Engineer: The target is a CGGC domain-containing protein.

Target sequence: MSKPIKIGIVICDRYRTCAGGKCLRAMRERAGAFSLYEGKEIELVGYTTCNGCPGGNVEYLGDEMVRNGVDVIHLATGLIVGYPPCPHIETFKSFLETRYGIKVVVGTHPIPEKYRLMHTKLGSWETPEWQPVLAASIADEATRKAYD

Starting binder: QSSTDLLIEREMRMFLRHHRYHAPQRERVKRRWRRTVADGASSEFDKDESRRMLAITAEMERFARNPQ

This is the structural model for those sequences.
Amino acid sequence: MSKPIKIGIVICDRYRTCAGGKCLRAMRERAGAFSLYEGKEIELVGYTTCNGCPGGNVEYLGDEMVRNGVDVIHLATGLIVGYPPCPHIETFKSFLETRYGIKVVVGTHPIPEKYRLMHTKLGSWETPEWQPVLAASIADEATRKAYD
Amino acid sequence: QSSTDLLIEREMRMFLRHHRYHAPQRERVKRRWRRTVADGASSEFDKDESRRMLAITAEMERFARNPQ
């Protein structure tokens, strides 16, 4: 009998109206970053936004998630694919890991193909710091199109 | 106009609207971070984090003035 891994999700506030759509779907499908949990039980214990650039709410959102026993916080794919891509991703990750001692994973659902095309055209991800972030989320073309 | 171009325009409008909408909050948070940096009782981690956040925020403000 195994205890579920307790997941928290922080989305980019720019996408606050998404109703959790692609993130919750990816959790069910074990797609994108949620492939980490293939064959394991998971439970969502927190879902919130950064509360708008520059994300000052990140300093407080962890308290409630910790109170609910979160094991892993995922910084959602919206932070990767936004215009511009969120420059705070590594800062959010470092803060949450240091303040709360919690594992933080960058990514939720696979990168949608429309955003890959957009950021290829814009050149947004050409600086070297983006390559590790993209490698975890880029997925194959069929998967990206399924998440458009 | 391509579907990619339409997406870029939509995302740019969303960013600029979002940036404008959160201006009062952004100013409050910047003030808090400046206080943290100046407060001798703050840990070095908190001061460094606050300095980093202030710098990134200034870069985002510059981008919002010329989003290319």

Analyst: All structures here are computer models, and the effects on binding are predicted from them, not measured.

Engineer: The first candidate is F15P/F63D. Both binder phenylalanines rest against the target's Y83 and P84. If these were the only differences from the starting parent, would binding remain the same?

Analyst: No, it is predicted to decrease. P15 reaches only Y83, and D63 has no lasting contact. Losing aromatic cover probably hurts, and proline may distort helix 1, but the two substitutions' effects can't be separated.

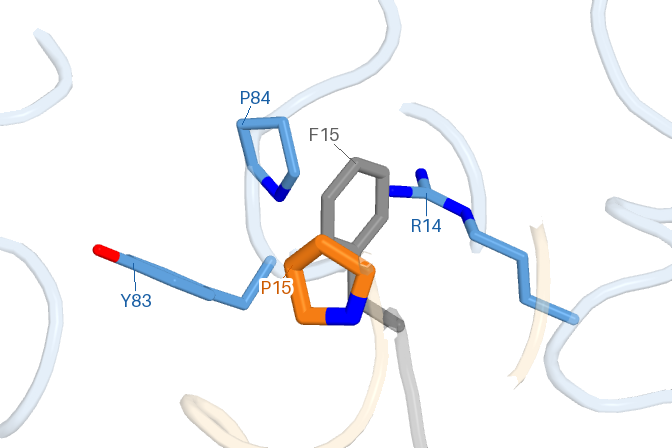
F15P beside target R14, Y83 and P84, with the old side chain gray, the new one orange and target residues blue. Dashes in these pictures mark polar contacts in a single prediction; some don't hold up in repeat predictions, and the text doesn't count them.

Engineer: I only have budget for variants that improve binding. Does R17D, at a helix 1 position with no stable target contact, qualify?

Analyst: It doesn't; predicted binding is flat. The aspartate finds no partner either, which is probably why reversing the charge matters little.

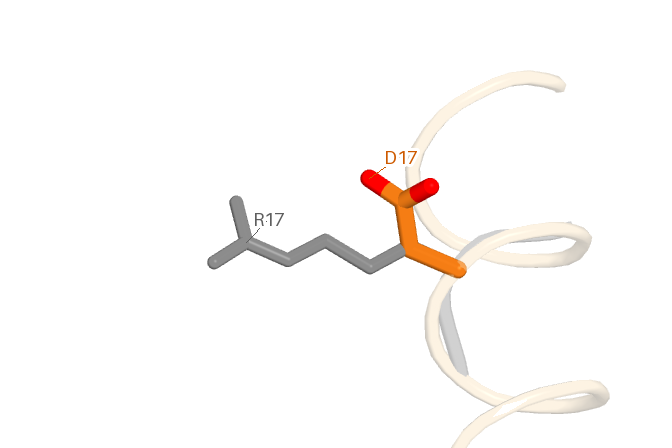
R17D, with no target residue near enough to draw.

Engineer: Binder R26, in helix 1, lies against target P54. What is the expected outcome of R26M?

Analyst: Diminished binding is predicted. Methionine keeps P54 and adds target C53. Elsewhere, binder M60 loses target P84, while binder D46 gains a salt bridge to target R99. These mixed changes don't clearly explain the decline.

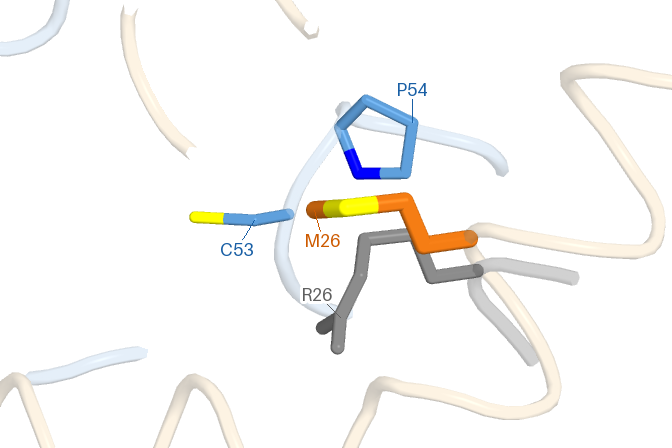
R26M beside target C53 and P54.

Engineer: Binder F15 covers target Y83 and P84, while binder R32 makes a salt bridge to target E59 and a hydrogen bond to Y60. Would one anticipate F15D/R32V binding less well than the parent?

Analyst: Yes, much weaker binding is predicted. D15 keeps Y83 and pairs with target R14 but loses P84, and V32 holds neither former partner. Placing a charge against a largely nonpolar patch may cost more than the new salt bridge returns, though either substitution could contribute.

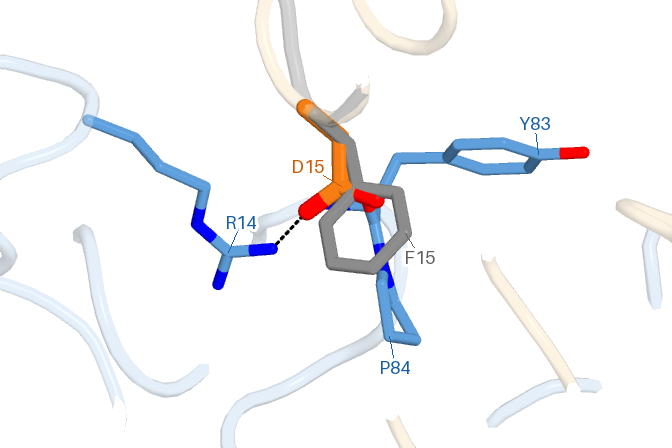
F15D beside target R14, Y83 and P84.

Engineer: In helix 2, binder I56 touches target P87 and H88. Does I56Y improve binding, or is it a liability?

Analyst: Neither; it's predicted to be neutral. Tyrosine keeps both contacts and reaches target T91, which binder R52 gives up. The extra bulk seems to fit without adding anything overall.

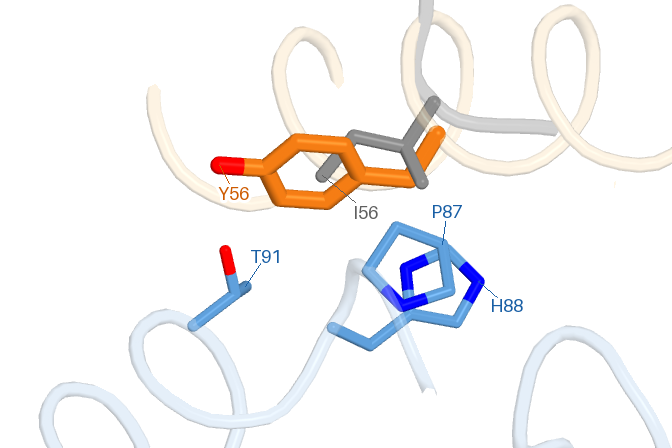
I56Y beside target P87, H88 and T91.

Engineer: Binder D5 forms a salt bridge with target K121. Binder E11 hydrogen-bonds to target Y15 and Y115 and touches Y83 and M118. Does D5Q/E11L leave binding unchanged?

Analyst: No, predicted binding falls sharply. The binder can't be placed reliably, so its new contacts are unknown. Leucine's side chain cannot accept hydrogen bonds from the tyrosine hydroxyls, a plausible cause, although the charge at position 5 disappears too.

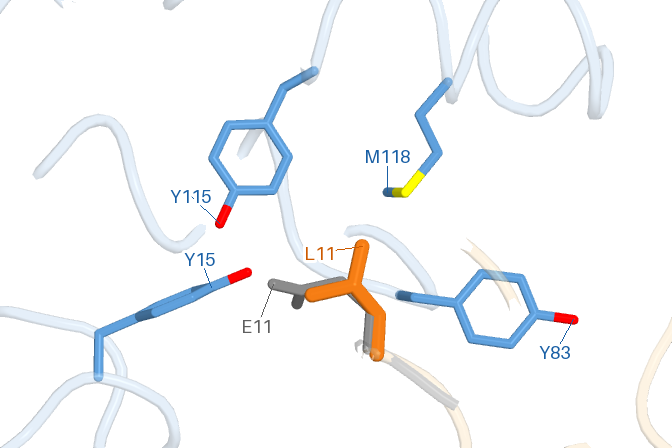
E11L laid onto the parent's pose, among target Y15, Y83, Y115 and M118.

Engineer: Binder V29 meets target P54, and binder F63 meets target Y83 and P84. If V29N/F63W were the only change, would binding remain the same?

Analyst: Yes, it is expected to stay about the same. N29 only grazes target P54 and G56, while W63 keeps both partners. A larger aromatic ring appears able to do the phenylalanine's job.

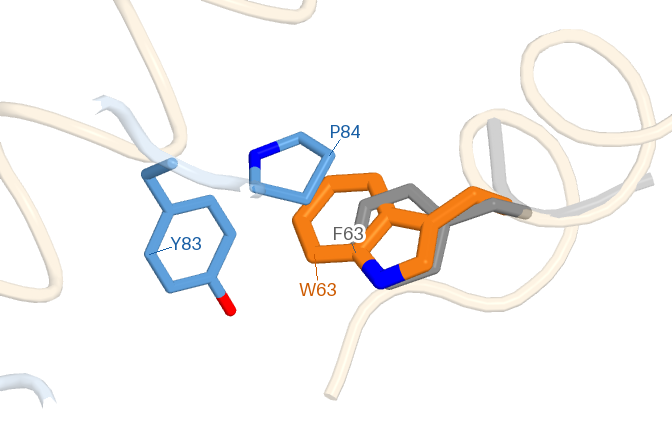
F63W beside target Y83 and P84.

Engineer: I56S/T57I changes helix 2 neighbors, the first touching target P87 and H88, the second target P54. Does it earn a place in my budget?

Analyst: It doesn't; computed binding is flat. S56 retains its contacts and adds a hydrogen bond to H88. I57 stays on P54, but binder W33 loses that proline and binder R52 loses target T91. Gains and losses may cancel.

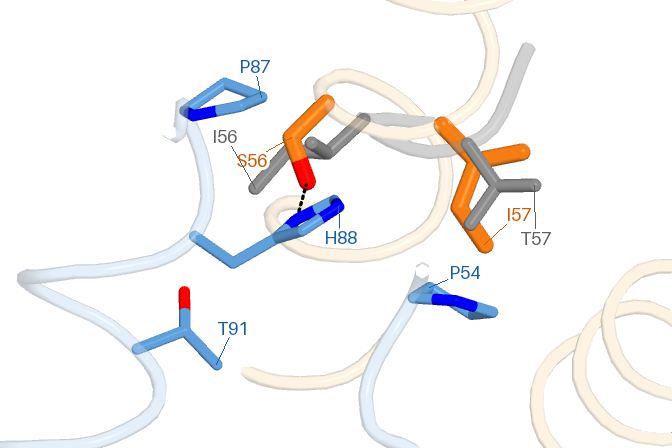
I56S/T57I beside target P54, P87, H88 and T91.

Engineer: Binder D5 pairs with target K121, and binder W33 rests on target P54 while hydrogen-bonding to E59. What should I expect from D5E/W33I?

Analyst: Roughly unchanged binding is predicted. E5 only brushes K121, and I33 makes no persistent contact. That suggests neither original interaction is essential, though new hydrogen bonds from binder Q25 and Q68 may compensate.

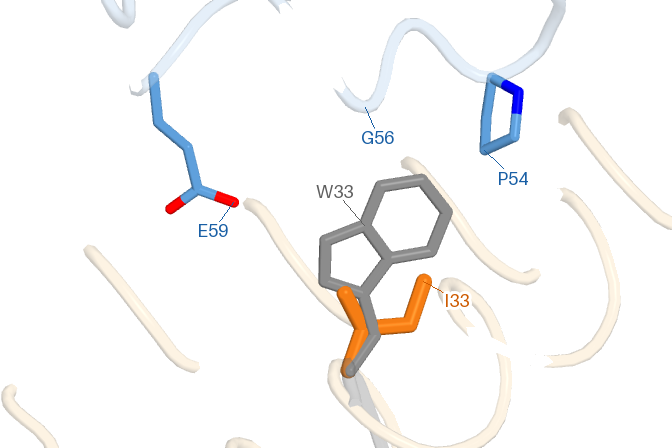
W33I with target P54, G56 and E59.

Engineer: Early in helix 1, binder I8 sits against target M118 and L122. Would I8L be expected to bind less well than the parent?

Analyst: No, comparable binding is predicted. Leucine keeps both and reaches target Y83, which binder F15 loses. This hydrophobic patch seems to accept either aliphatic shape.

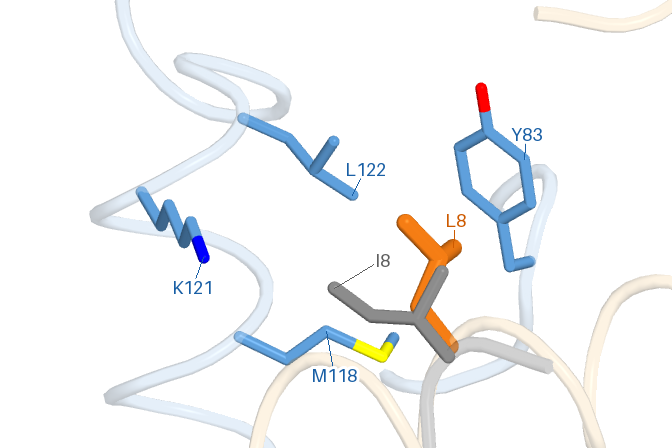
I8L among target Y83, M118, K121 and L122.

Engineer: Binder H22 hydrogen-bonds to target D13 and touches G52, and binder R32 engages target E59 and Y60. Is H22Q/R32N an improvement or a liability?

Analyst: Neither, by prediction. Glutamine reproduces the histidine's contacts, while N32 lets go of the target. The arginine's salt bridge looks dispensable here, which casts more suspicion on F15D in the earlier F15D/R32V candidate.

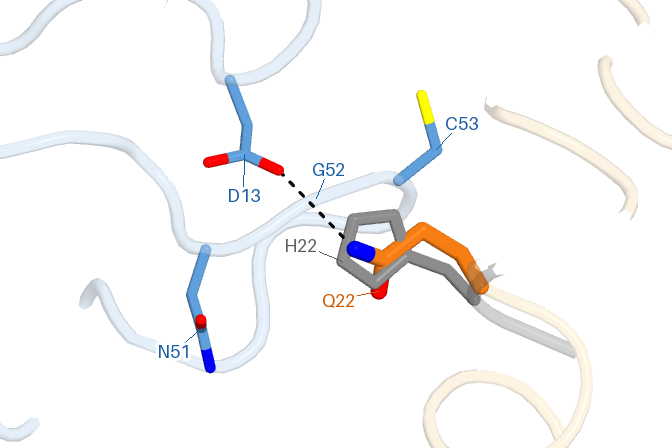
H22Q beside target D13, N51, G52 and C53.

Engineer: Binder M12 contacts target Y83, and binder H22 has that bond to target D13. Does M12T/H22F leave binding unchanged?

Analyst: Yes, essentially unchanged in the models. T12 hardly reaches Y83. F22 gives up the hydrogen bond but lies against target D13, N51 and G52, so ring packing may make up for the polar interaction.

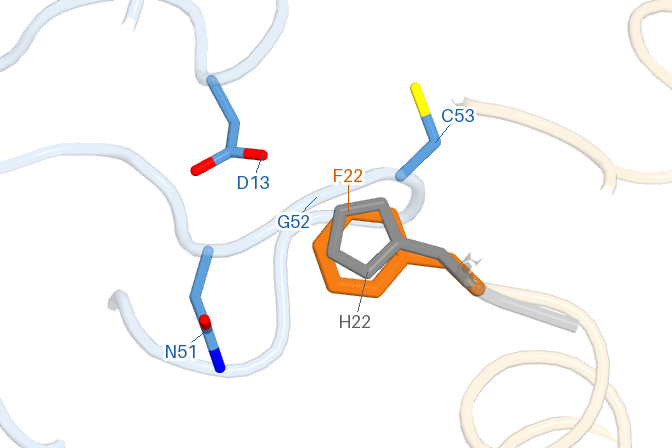
H22F beside target D13, N51, G52 and C53.

Engineer: If M12T alone shortened that side chain beside target Y83, would binding remain the same?

Analyst: Yes, it is predicted to. Threonine again just skims Y83, so the methionine probably contributes little. Comparing this with the previous candidate suggests H22F is also roughly neutral in this background.

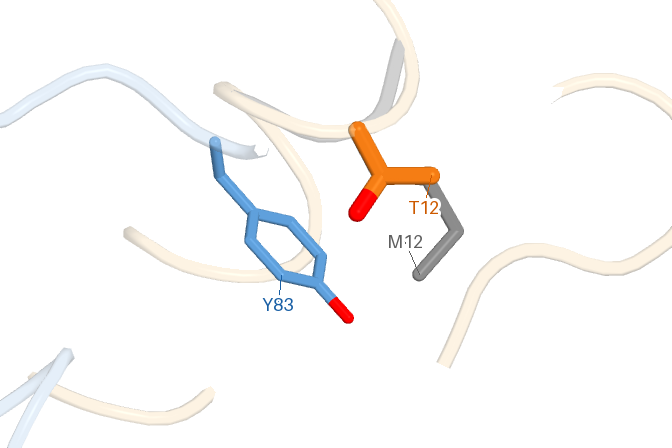
M12T beside target Y83.

Engineer: Binder M14, in helix 1, leans on the target's loop residues R14 and Y15. Does M14L qualify for my budget?

Analyst: It doesn't; expected binding is flat. Leucine touches the same pair, apparently offering an equivalent nonpolar surface. The parent is still the starting design.

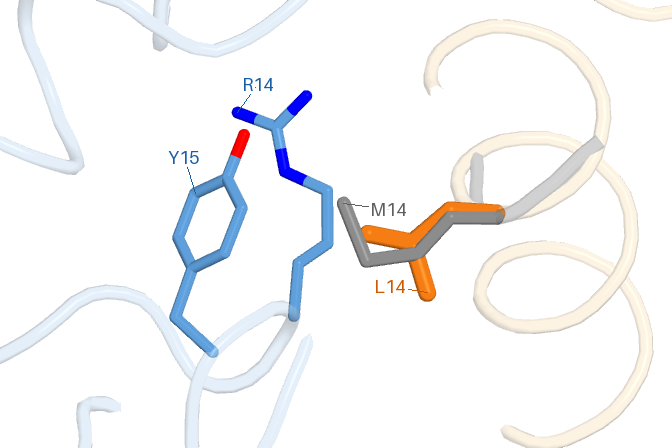
M14L beside target R14 and Y15.

Engineer: Back to binder I56, against target P87 and H88. What is the expected outcome of I56S alone?

Analyst: Much improved binding is predicted, and this becomes the parent. Serine stays against P87 and hydrogen-bonds to H88. Binder R52 also gains a hydrogen bond to target S94, and binder Q25 one to the backbone of target G52. A small hydroxyl side chain seems to suit the histidine better than isoleucine or tyrosine does. Since I56S/T57I is neutral despite the same H88 bond, T57I appears to erase the benefit.

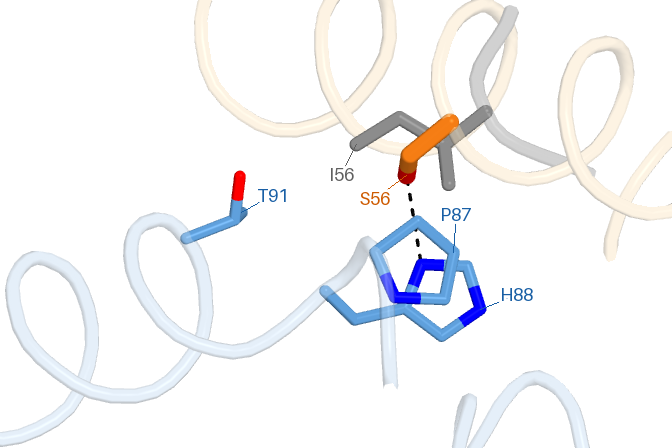
I56S beside target P87, H88 and T91.

Engineer: Binder E11 bonds to target Y15 and Y115, and binder M12 touches target Y83. Would one anticipate E11L/M12Y binding less well than the new parent?

Analyst: Yes, far weaker binding is predicted, and no trustworthy bound arrangement emerges. Both candidates containing E11L behave this way, which points to the glutamate's hydrogen bonds as an anchor. Neither isolates it, however, and the bulky tyrosine at 12 could also hurt.

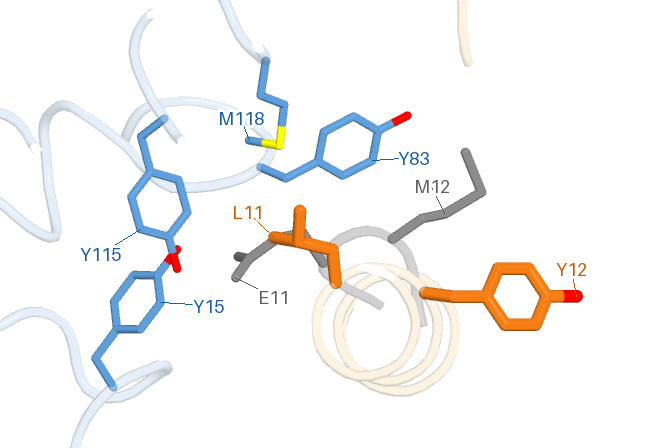
E11L/M12Y laid onto the parent's pose, among target Y15, Y83, Y115 and M118.

Engineer: Binder H22 contacts target D13 and G52, while E49 in binder helix 2 lies against target F95. Does H22F/E49Y improve binding, or is it a liability?

Analyst: It improves predicted binding, and both substitutions join I56S in the parent. F22 rests on target N51 and G52, and binder H18 now hydrogen-bonds to D13. Y49 spans target E59, T91 and F95. An aromatic ring plausibly suits F95 better than a carboxylate, and it removes a negative charge near E59. The earlier neutrality of H22F hints that the tyrosine matters more, but the gain belongs to the pair.

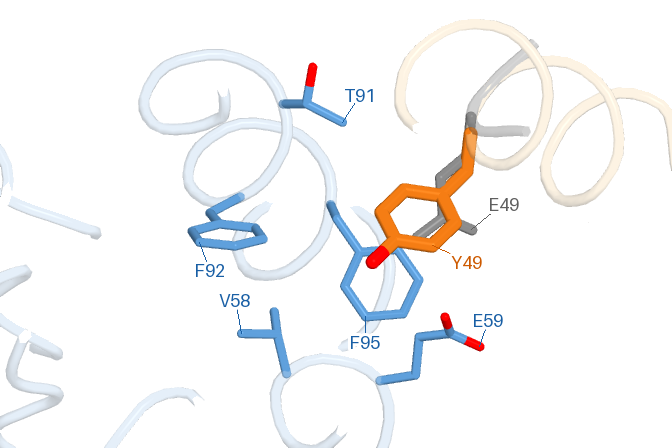
E49Y among target V58, E59, T91, F92 and F95.

Engineer: Binder T4 touches target M118 and K121, and binder Q25 hydrogen-bonds to the backbone of target N51 and G52. Does T4I/Q25K leave binding unchanged?

Analyst: Yes, modelled binding is about the same. I4 contacts target L117 and M118, and K25 keeps both backbone bonds. Glutamine and lysine can each donate to backbone carbonyls, which probably makes the swap tolerable.

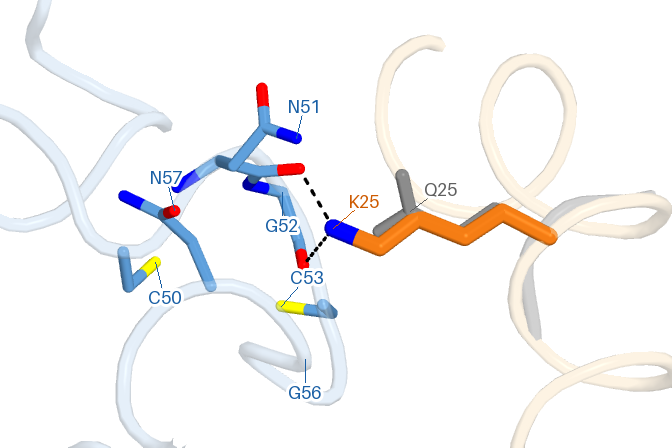
Q25K beside target residues including N51, G52 and C53.

Engineer: Binder H18 hydrogen-bonds to target D13 and touches R14, G52 and C53. Binder M53 nestles among target P54, H88, T91 and F92. If H18Q/M53W were the only change, would binding remain the same?

Analyst: No, it is predicted to decrease. Q18 contacts only R14, bonding to its backbone. W53 keeps T91 and F92 but trades P54 and H88 for target E59 and F95. Nearby, binder Y49 shifts from E59 to target S94, and binder R52 loses its bond there. The lost histidine contacts, crowding by tryptophan, or both could be responsible.

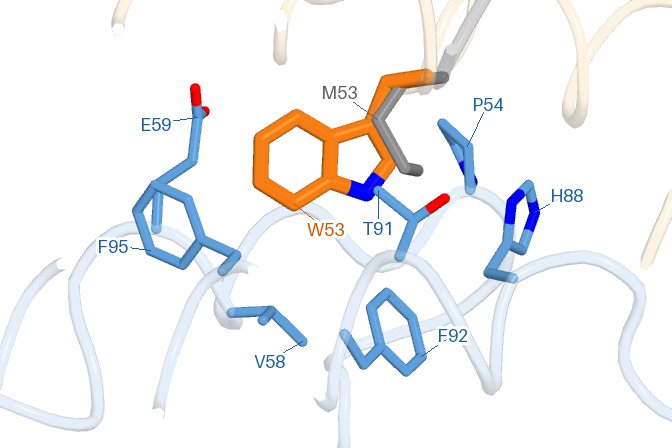
M53W among target P54, V58, E59, H88, T91, F92 and F95.

Engineer: Which design is best overall?

Analyst: The one carrying H22F/E49Y/I56S. It is predicted to bind far better than the start, with a confidently modelled interface.

Final binder: QSSTDLLIEREMRMFLRHHRYFAPQRERVKRRWRRTVADGASSEFDKDYSRRMLASTAEMERFARNPQ

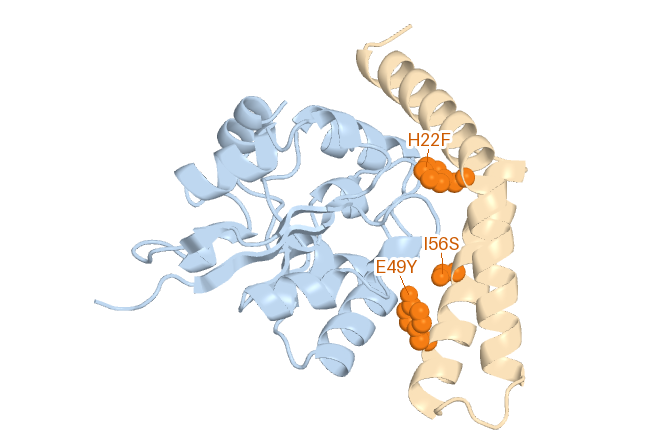
The final complex, with the target pale blue, the binder pale orange and side chains that differ from the start as orange spheres.

Engineer: What does this target want from a binder?

Analyst: Along binder helix 1, the predictions favor a hydrogen-bond acceptor like E11 for target Y15 and Y115, and an aromatic ring like F15 over target Y83 and P84. Aliphatic side chains suit position 8, against target M118 and L122, and position 14, against target R14 and Y15. The predictions also favor keeping H18 beside target D13, a donor at 25 for the target's loop backbone, and R26 on target P54.

Along helix 2, the clearest preference is for serine at 56, bonding to target H88, with threonine retained at 57. Tyrosine at 49, against target T91 and F95, is favored together with phenylalanine at 22. Methionine fits at 53, and either phenylalanine or tryptophan serves at 63.

The predictions argue against leucine at 11, proline or aspartate at 15, and H18Q/M53W, though all that evidence comes from paired substitutions. R26M is unfavorable on its own. Binder positions 4, 17 and 33 tolerate the replacements tried, and simply touching more of the target does not reliably improve predicted binding.